Substitutions in a nanobody directed at a restriction endonuclease

The target, a restriction endonuclease from Fusobacteriia or possibly one domain of it: MDYRDLNIGDKIGNKDIAELFLCSNQGGVRKSKKTNTIVLIAKFDNCSYKHRKEGDTLYFTGMGKKGNQEMKRQNKSILNAADEGFALHLFEVYEEGTYEYAGEVELADIPLVEEQADDTGAMRDVFMFPLKKRNK

The starting nanobody, a VHH of 119 residues: QVKLEESGGGLVQAGRSLRLSCAASEHTEDYDFMGWFRQAPGKERESVAVITWDGSRTSYADSVKGRFTISRDNAKKTLYLQMNSLKPEDTAVYYCAAYNYDSPSSSSWGQGTQVTVSS

A model of the two together, with the target as the first chain:
């Protein structure tokens, strides 16, 4: 099965994502040079990164568990995805172990910044990447 | 390090407008963006509107889209926030910032200006 055969709303497992996109099975931002894709995992259960849906936009929280997030590694990959020829593919998790395909997305604007608690309750700045569907 | 000074805050009736200004002591092109942040009592600080140093890109929090407009006048080294159709939930201390993505601790912040919107 090719990842291009996925339909929005399809529910698959974490291992299936790794096999389809040829990416890591860990983390919220999974870049693959083999498929020229970046898989974004937005977990809406109780986790350290608080993503938000507002209208037609998903504000995807950047990576960095402690301290103010920096525009490096995974965060820079999101920022530069379009310029570097990487397609962003979004999965949403509402129940542990079930990844719902939300389609191909794109970064609509420069990221916003807000404070969020880390896993110890300490407040720090996180990036909020505004993602919108590409309608493909 | 750039010094930032906000002005234009105050008490205003819901539905009315205010314009905030932020004077910078020097040009801010070494920062990733200039922006307005706000913090309401008991809530986390959030960016409200941001603009790149060259003015080419802007972003707005969803709660203010269509109502607030960020702009800058580089000749005057001044950042503006035009706030229209104000709501009680816009009540907060508003901060001007010159923000650095790579090293947030090197960002510069103003002291804040209070905006209070009465119903």
């Amino acid at each position: 099965m090719d990842y291009r055969d996925l339909n929005i709303g399809d529910k698959i497992g974490n291992k299936d994502i790794a096999e389809l996109f040829l990416c890591s099975n860990q983390g919220g931002v999974r870049k693959s040079k083999k498929t020229n894709t970046i898989v974004l995992i937005a977990k809406f259960d109780n986790c350290s990164y608080k993503h938000r849906k507002e209208g037609d936009t998903l504000y995807f929280t950047g990576m960095g568990k402690k301290g103010n997030q920096e525009m490096k590694r995974q965060n820079k990959s999101i920022l530069n995805a379009a310029d570097e020829g990487f397609a962003l593919h979004l999965f949403e998790v509402y129940e542990e172990g079930t990844y719902e395909y939300a389609g191909e997305v794109e970064l609509a604007d420069i990221p916003l910044v807000e404070e969020q608690a880390d896993d110890t309750g300490a407040m720090r700045d996180v990036f909020m990447f505004p993602l919108k569907k590409r309608n493909k | 390090q750039v010094k930032l000074e906000e002005s234009g805050g105050g008490l205003v009736q819901a539905g009315r407008s205010l314009r905030l200004s932020c004077a910078a002591s020097e040009h801010t092109e070494d920062y990733d963006f200039m922006g307005w942040f706000r913090q309401a009592p008991g809530k986390e600080r959030e960016s409200v509107a941001v603009i790149t140093w060259d003015g080419s890109r802007t972003s707005y929090a969803d709660s203010v889209k269509g109502r607030f407009t960020i702009s800058r006048d580089n000749a005057k080294k001044t950042l503006y926030l035009q706030m229209n159709s104000l709501k009680p939930e816009d009540t907060a201390v508003y901060y001007c910032a010159a923000y650095n993505y790579d090293s947030p601790s090197s960002s510069s912040w103003g002291q804040g200006t209070q905006v209070t919107v009465s119903s």

The site centred on target residues 109 to 115, where a loop ran into a strand. Ile110, Pro111, Leu112 and Val113 offered nonpolar surface, bordered by the acidic Asp109, Glu115 and Asp125, with Phe127 and a loop from Asn68 to Lys72 nearby. Every structure and binding effect described here was predicted by computer, not measured. Numbering is sequential along each chain and follows no antibody scheme.

The nanobody engaged the site partly through its framework. Its Arg45 and Ser47 formed backbone hydrogen bonds with the target's Glu115 and Val113, and Arg45 also made a salt bridge to Asp125. Nanobody Phe33 and Phe37 lay against Val113, while CDR2 met Ile110 and CDR3 reached toward Met71 and Phe127.

1. The first mutant had tryptophan in place of Tyr99, isoleucine in place of Asp102 and phenylalanine in place of Pro104, all in CDR3. Tyr99 had rested on the target's Val113 and hydrogen-bonded to Asp125, Asp102 had grazed Glu70, Met71 and Lys72, and Pro104 had touched Asn68. The mutant greatly underperformed the starting design in silico and could not be placed reliably on the target. Three bulkier, more hydrophobic side chains may have disturbed the loop, but their effects could not be separated.

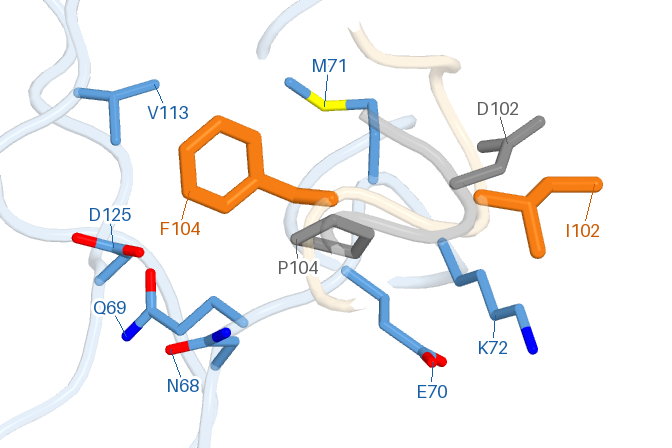
Phenylalanine in place of Pro104 and isoleucine in place of Asp102 near target Asn68 to Lys72, with old side chains gray, new ones orange and target residues blue. Only one of the repeated predictions is pictured each time, with dashes for its possible hydrogen bonds; only those that persist from model to model count as bonds in the text.

2. Leucine was put in place of Pro104, whose only partner had been the target's Asn68. The predicted outcome was essentially unchanged, and the starting design was kept. Leu104 touched Asn68, Val113, Asp125, Val126 and Phe127 and made a backbone hydrogen bond with Gln69. Elsewhere, nanobody Phe33 reached Ile110, Tyr101 reached Leu79 and Ser105 bonded to Asn68, but Tyr99 lost its hydrogen bond to Asp125. That loss, or the loss of proline's rigidity, may have offset the added contacts.

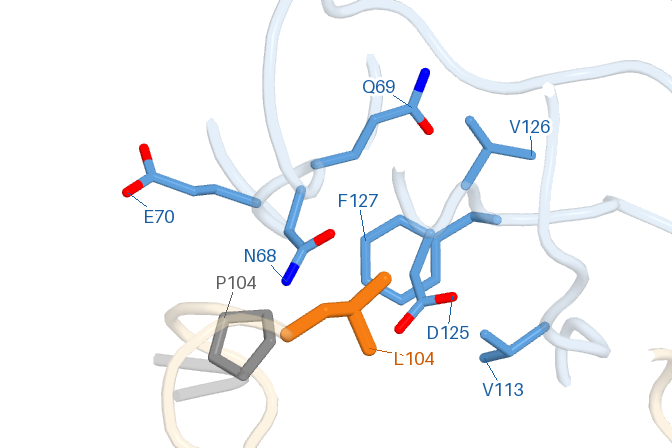
Leucine in place of Pro104, with target Asn68, Gln69, Val113, Asp125 and Phe127.

3. This mutant carried glutamate in place of Arg57, a CDR2 residue that had lain against the target's Ile110. A large predicted loss followed, with no dependable model of the complex. Arginine can lay its long aliphatic stem on a nonpolar group while carrying a positive charge at its tip. Glutamate is shorter and negative, which probably suited the neighbourhood of the target's Asp109 poorly.

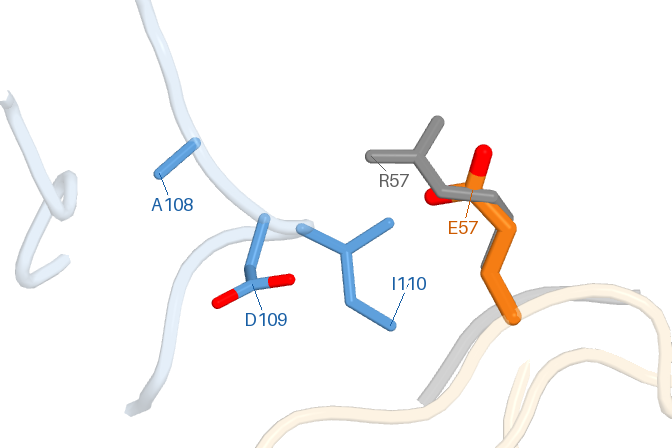
Glutamate in place of Arg57, overlaid on the earlier design's pose, with target Ala108, Asp109 and Ile110.

4. Tyrosine was tried in place of Arg57, at the same contact with the target's Ile110. It underperformed the best design so far by a wide margin in silico, and its placement was uncertain. Since tyrosine is neutral, repulsion could not account for both results at this position. Arginine's positive charge or flexible reach seemed to matter, although it had formed no salt bridge in the model.

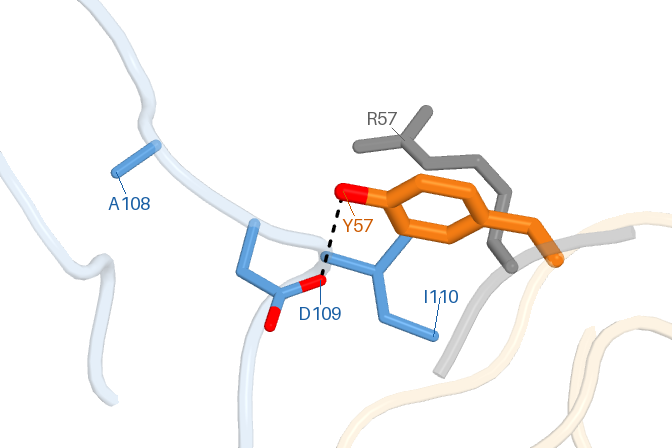
Tyrosine in place of Arg57, beside target Ala108, Asp109 and Ile110.

5. Asparagine went in place of Ser59 in CDR2. The serine had hydrogen-bonded to the backbone of the target's Ile110 and touched both Ile110 and Leu112. The prediction showed neither gain nor loss, and serine was retained. Asn59 kept the hydrogen bond and the Leu112 contact, while its other packing shifted from Ile110 to Asp109. A second small, neutral, polar side chain could apparently do the same job.

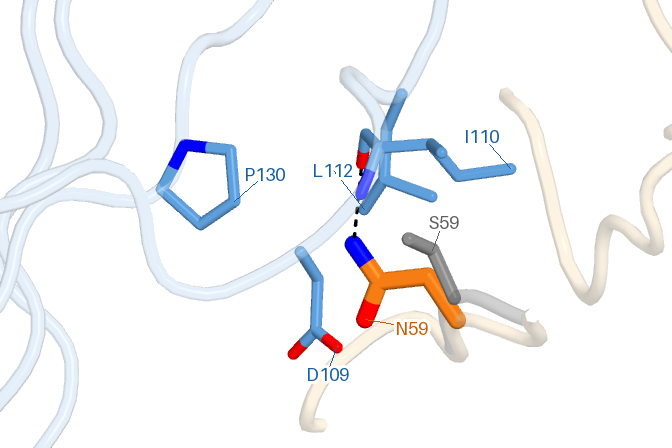
Asparagine in place of Ser59, with target Asp109, Ile110, Leu112 and Pro130.

6. The next substitution was histidine in place of Tyr99, which had spanned the target's Val113 and Asp125. The predicted loss was large, and no trustworthy bound arrangement emerged. Histidine is aromatic and can donate a hydrogen bond, but it was probably too short and polar to cover the valine and reach the aspartate as tyrosine had.

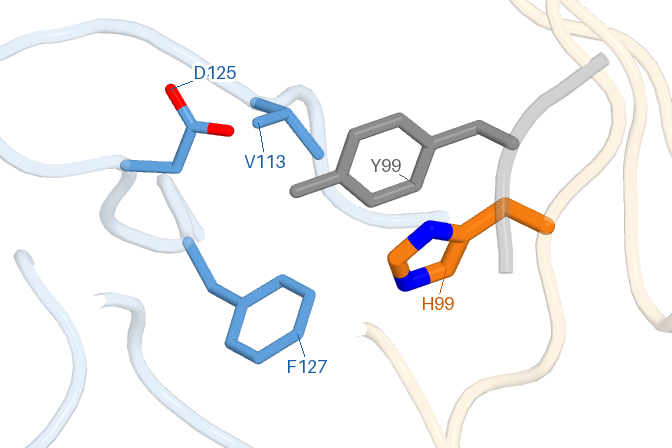
Histidine in place of Tyr99, near target Val113, Asp125 and Phe127.

7. Phenylalanine was placed instead of Tyr101, a CDR3 residue whose ring had contacted the target's Met71, Pro111 and Phe127. In silico, this mutant severely underperformed the best design so far and had no well-defined position on the target. Only a hydroxyl group had been removed, and no hydrogen bond from it had been evident in the starting complex. The contacts therefore left the result unexplained, though the hydroxyl may have had a polar role.

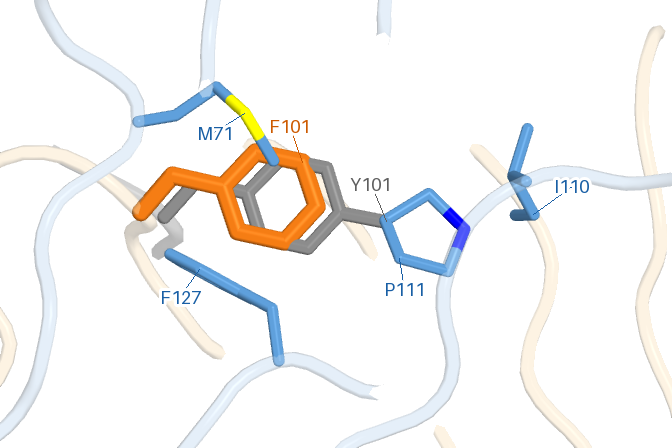
Phenylalanine in place of Tyr101, among target Met71, Ile110, Pro111 and Phe127.

8. Three substitutions were combined: tryptophan in place of Phe33 in CDR1, tyrosine in place of Arg57 and glutamine in place of Tyr101. The old residues had touched, respectively, the target's Val113, its Ile110, and the group of Met71, Pro111 and Phe127. The result was a large predicted loss, without a reliable complex. Tyr57 alone had already produced such a loss, so little could be concluded about the other two.

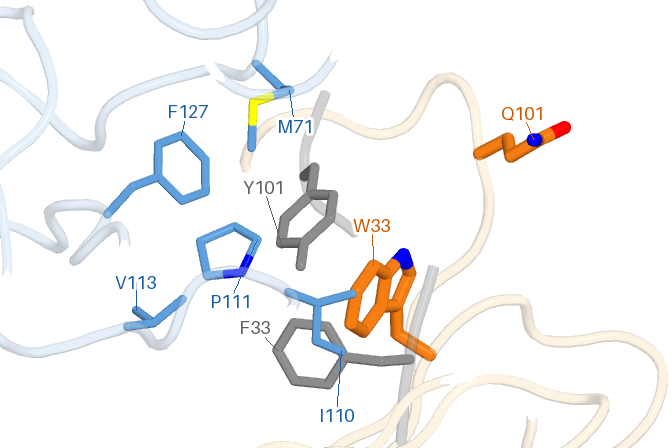
Glutamine in place of Tyr101 and tryptophan in place of Phe33, overlaid on the earlier design's pose, with target Met71, Pro111, Val113 and Phe127.

9. This mutant had isoleucine in place of Arg57, phenylalanine in place of Ser59 and lysine in place of Tyr99. Arg57 and Ser59 had shared the target's Ile110, and Tyr99 had met Val113 and Asp125. It underperformed heavily in silico, leaving its binding mode unresolved. Lysine might in principle have paired with Asp125, but the mutant gave up a ring, a serine hydroxyl and an arginine together, and any of these might have been responsible.

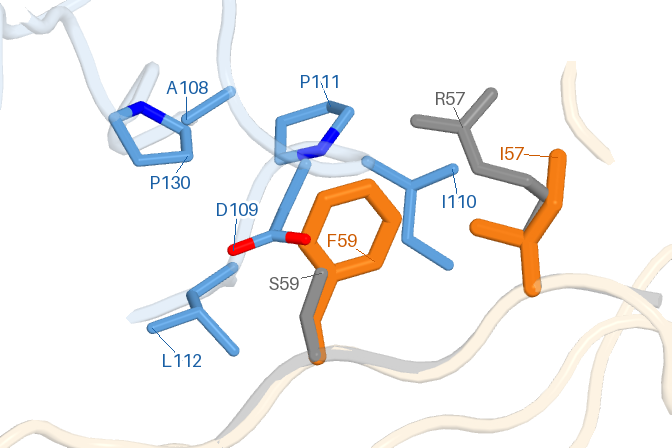
Phenylalanine in place of Ser59 and isoleucine in place of Arg57, overlaid on the earlier design's pose, with target Ala108 to Leu112.

10. Alanine in place of Arg57 was joined by aspartate in place of Ser59 and lysine in place of Pro104. The first two positions had contacted the target's Ile110, and the third Asn68. A large predicted loss resulted, and the nanobody could not be positioned with confidence. CDR2 had shed a positive charge and acquired a negative one near the target's Asp109, a plausible cause that this combination did not isolate.

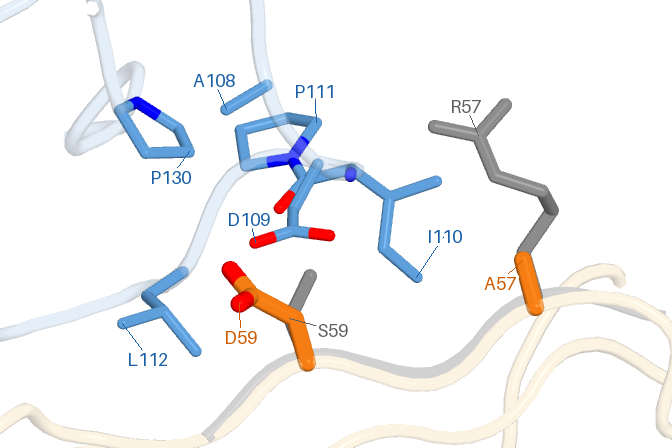
Aspartate in place of Ser59 and alanine in place of Arg57, overlaid on the earlier design's pose, with target Asp109, Ile110 and Leu112.

11. Asparagine was introduced in place of Tyr99, the partner of the target's Val113 and Asp125. The mutant markedly underperformed the best design so far in silico and yielded no convincing complex. As with histidine, the ability to donate a hydrogen bond was insufficient, presumably because the side chain lacked tyrosine's length and broad nonpolar face.

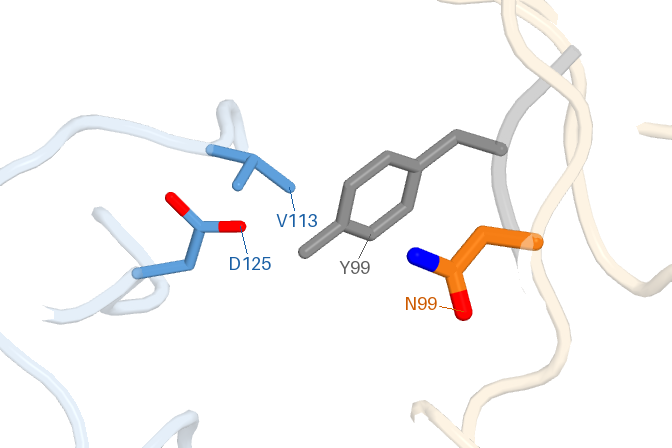
Asparagine in place of Tyr99, with target Val113 and Asp125.

12. Proline stood in place of Arg57, which had leaned on the target's Ile110. The prediction was a large loss, with the docking in doubt. Proline may have strained the CDR2 backbone, but it also lacked the long, positively charged side chain, as had every other residue tried here.

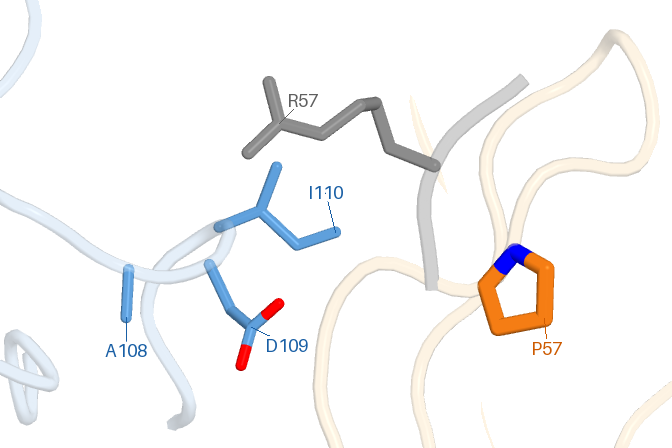
Proline in place of Arg57, overlaid on the earlier design's pose, with target Ala108, Asp109 and Ile110.

13. Isoleucine was tested in place of Tyr99, at its contacts with the target's Val113 and Asp125. This gave a large predicted loss and no settled placement. Hydrophobicity alone evidently did not serve. The Leu104 mutant had lost the hydrogen bond to Asp125 without a net penalty, so tyrosine's size and shape probably counted as well as its hydroxyl.

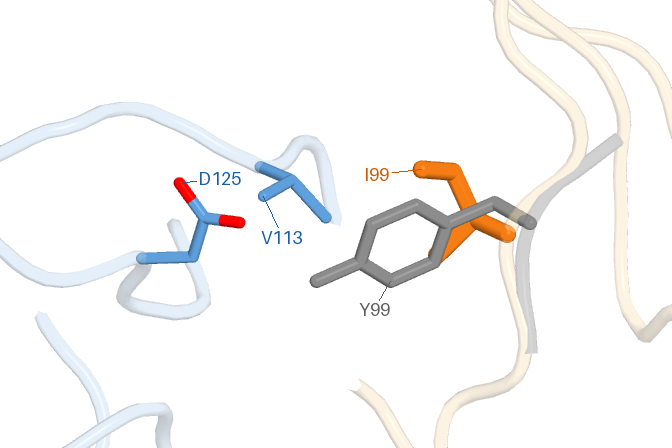
Isoleucine in place of Tyr99, with target Val113 and Asp125.

14. The mutant combined alanine in place of Val50, phenylalanine in place of Ser59 and glutamate in place of Asp102. Val50, in CDR2, had touched the target's Ile110, Ser59 had bonded to that residue's backbone, and Asp102 had brushed Glu70 to Lys72. It plainly underperformed in silico, and its modelled placement was unreliable. Reduced cover of Ile110 and removal of the serine hydroxyl were both plausible causes, but neither was tested alone.

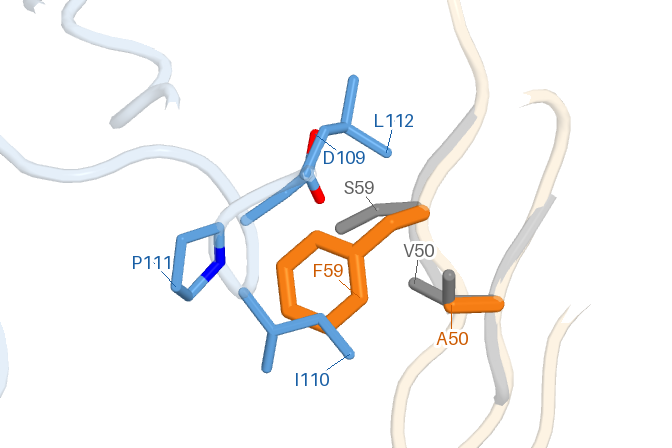
Phenylalanine in place of Ser59 and alanine in place of Val50, overlaid on the earlier design's pose, with target Asp109 to Leu112.

15. Tyrosine was put in place of Thr58, a CDR2 residue only marginally in contact with the target's Asp109 and Ile110. The mutant outperformed the starting design in silico and became the best design so far. Tyr58 made the same faint contacts, but in CDR3, Tyr101 gained a hydrogen bond to the backbone of the target's Pro111. The benefit may thus have been indirect, through a small adjustment in how the nanobody sat. The new bond also offered a possible reason why phenylalanine had fared poorly at position 101.

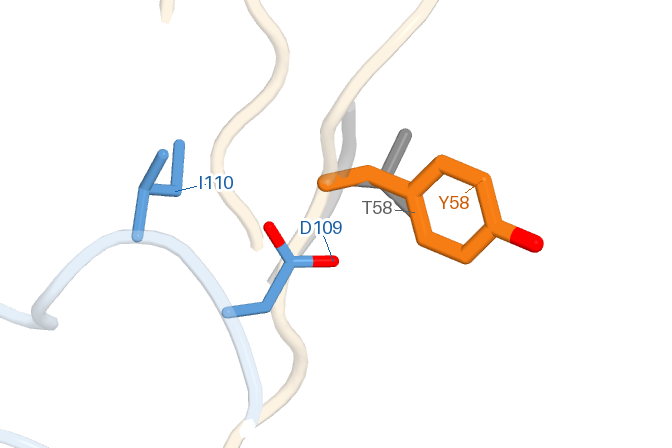
Tyrosine in place of Thr58, beside target Asp109 and Ile110.

16. With Tyr58 retained, isoleucine was introduced in place of Val50, which by then touched the target's Ile110 and Leu112. There was a predicted gain over the best design so far, and the substitution was carried forward. Ile50 had the same two partners. Its extra carbon probably filled the space against these aliphatic side chains more fully while preserving valine's branched shape.

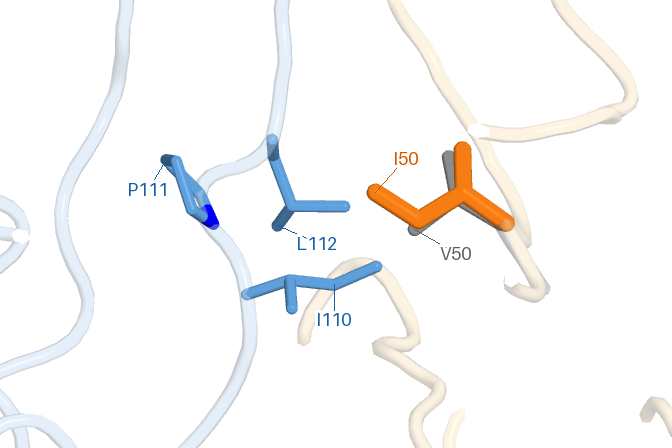
Isoleucine in place of Val50, with target Ile110, Pro111 and Leu112.

17. This mutant had glutamate in place of Ile51, tyrosine in place of Trp53 and tryptophan in place of Tyr58, all in CDR2. The first two had made no persistent contact with the target, and Tyr58 had only skimmed its Asp109 and Ile110. The combination outperformed the best design so far in silico, and all three substitutions were kept. Glu51 and Tyr53 still made no steady contact, and Trp58 remained peripheral. An effect on the shape of CDR2 was possible, but the contacts did not explain the gain, and no one substitution could be credited.

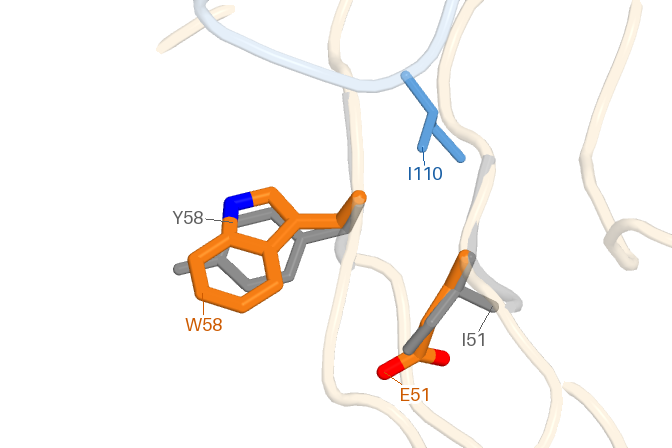
Tryptophan in place of Tyr58 and glutamate in place of Ile51, with target Ile110.

The last mutant was the best overall. It carried Ile50, Glu51, Tyr53 and Trp58, greatly outperformed the starting design in silico, and had a confidently predicted interface.

Its sequence: QVKLEESGGGLVQAGRSLRLSCAASEHTEDYDFMGWFRQAPGKERESVAIETYDGSRWSYADSVKGRFTISRDNAKKTLYLQMNSLKPEDTAVYYCAAYNYDSPSSSSWGQGTQVTVSS

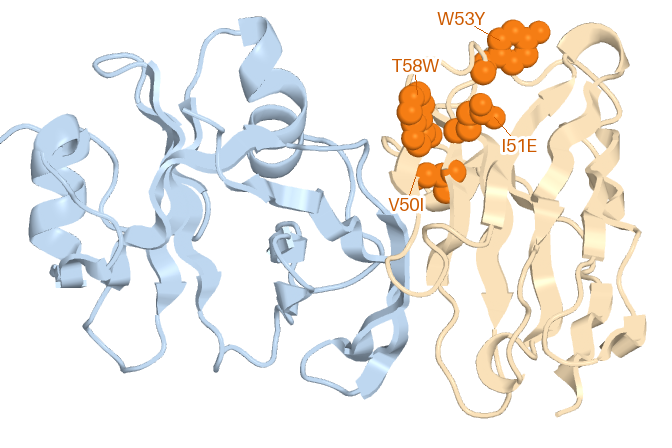
The whole final complex, with the target pale blue, the nanobody pale orange and the side chains that differ from the start as orange spheres.

The predictions favored a binder that paired with the target's strand and covered its nonpolar side chains. In the final model, nanobody Arg45 and Ser47 still held the backbone of Glu115 and Val113, and Arg45 formed salt bridges with Glu115 and Asp125. Phe33 and Phe37 covered Val113, while Asp62 bonded to the target's Tyr59 despite lying near the like-charged Glu54. None of these nanobody positions was varied alone, so their importance was inferred only from the structure.

Around the target's Ile110 and Leu112, the predictions favored a branched aliphatic residue at nanobody position 50, with isoleucine ahead of valine, together with arginine at 57 and a small neutral hydrogen-bond donor, serine or asparagine, at 59. An aromatic residue suited the peripheral position 58. In CDR3 they favored tyrosine at 99, against the target's Val113 and Asp125, and tyrosine at 101, which finally lay on Met71, Pro111 and Phe127 and hydrogen-bonded to the backbones of the first two. Position 104 accepted proline or leucine. The changes to avoid, on these predictions, were replacements of Arg57, Tyr99 or Tyr101, even by close chemical relatives, and extra contacts alone were no assurance of a gain.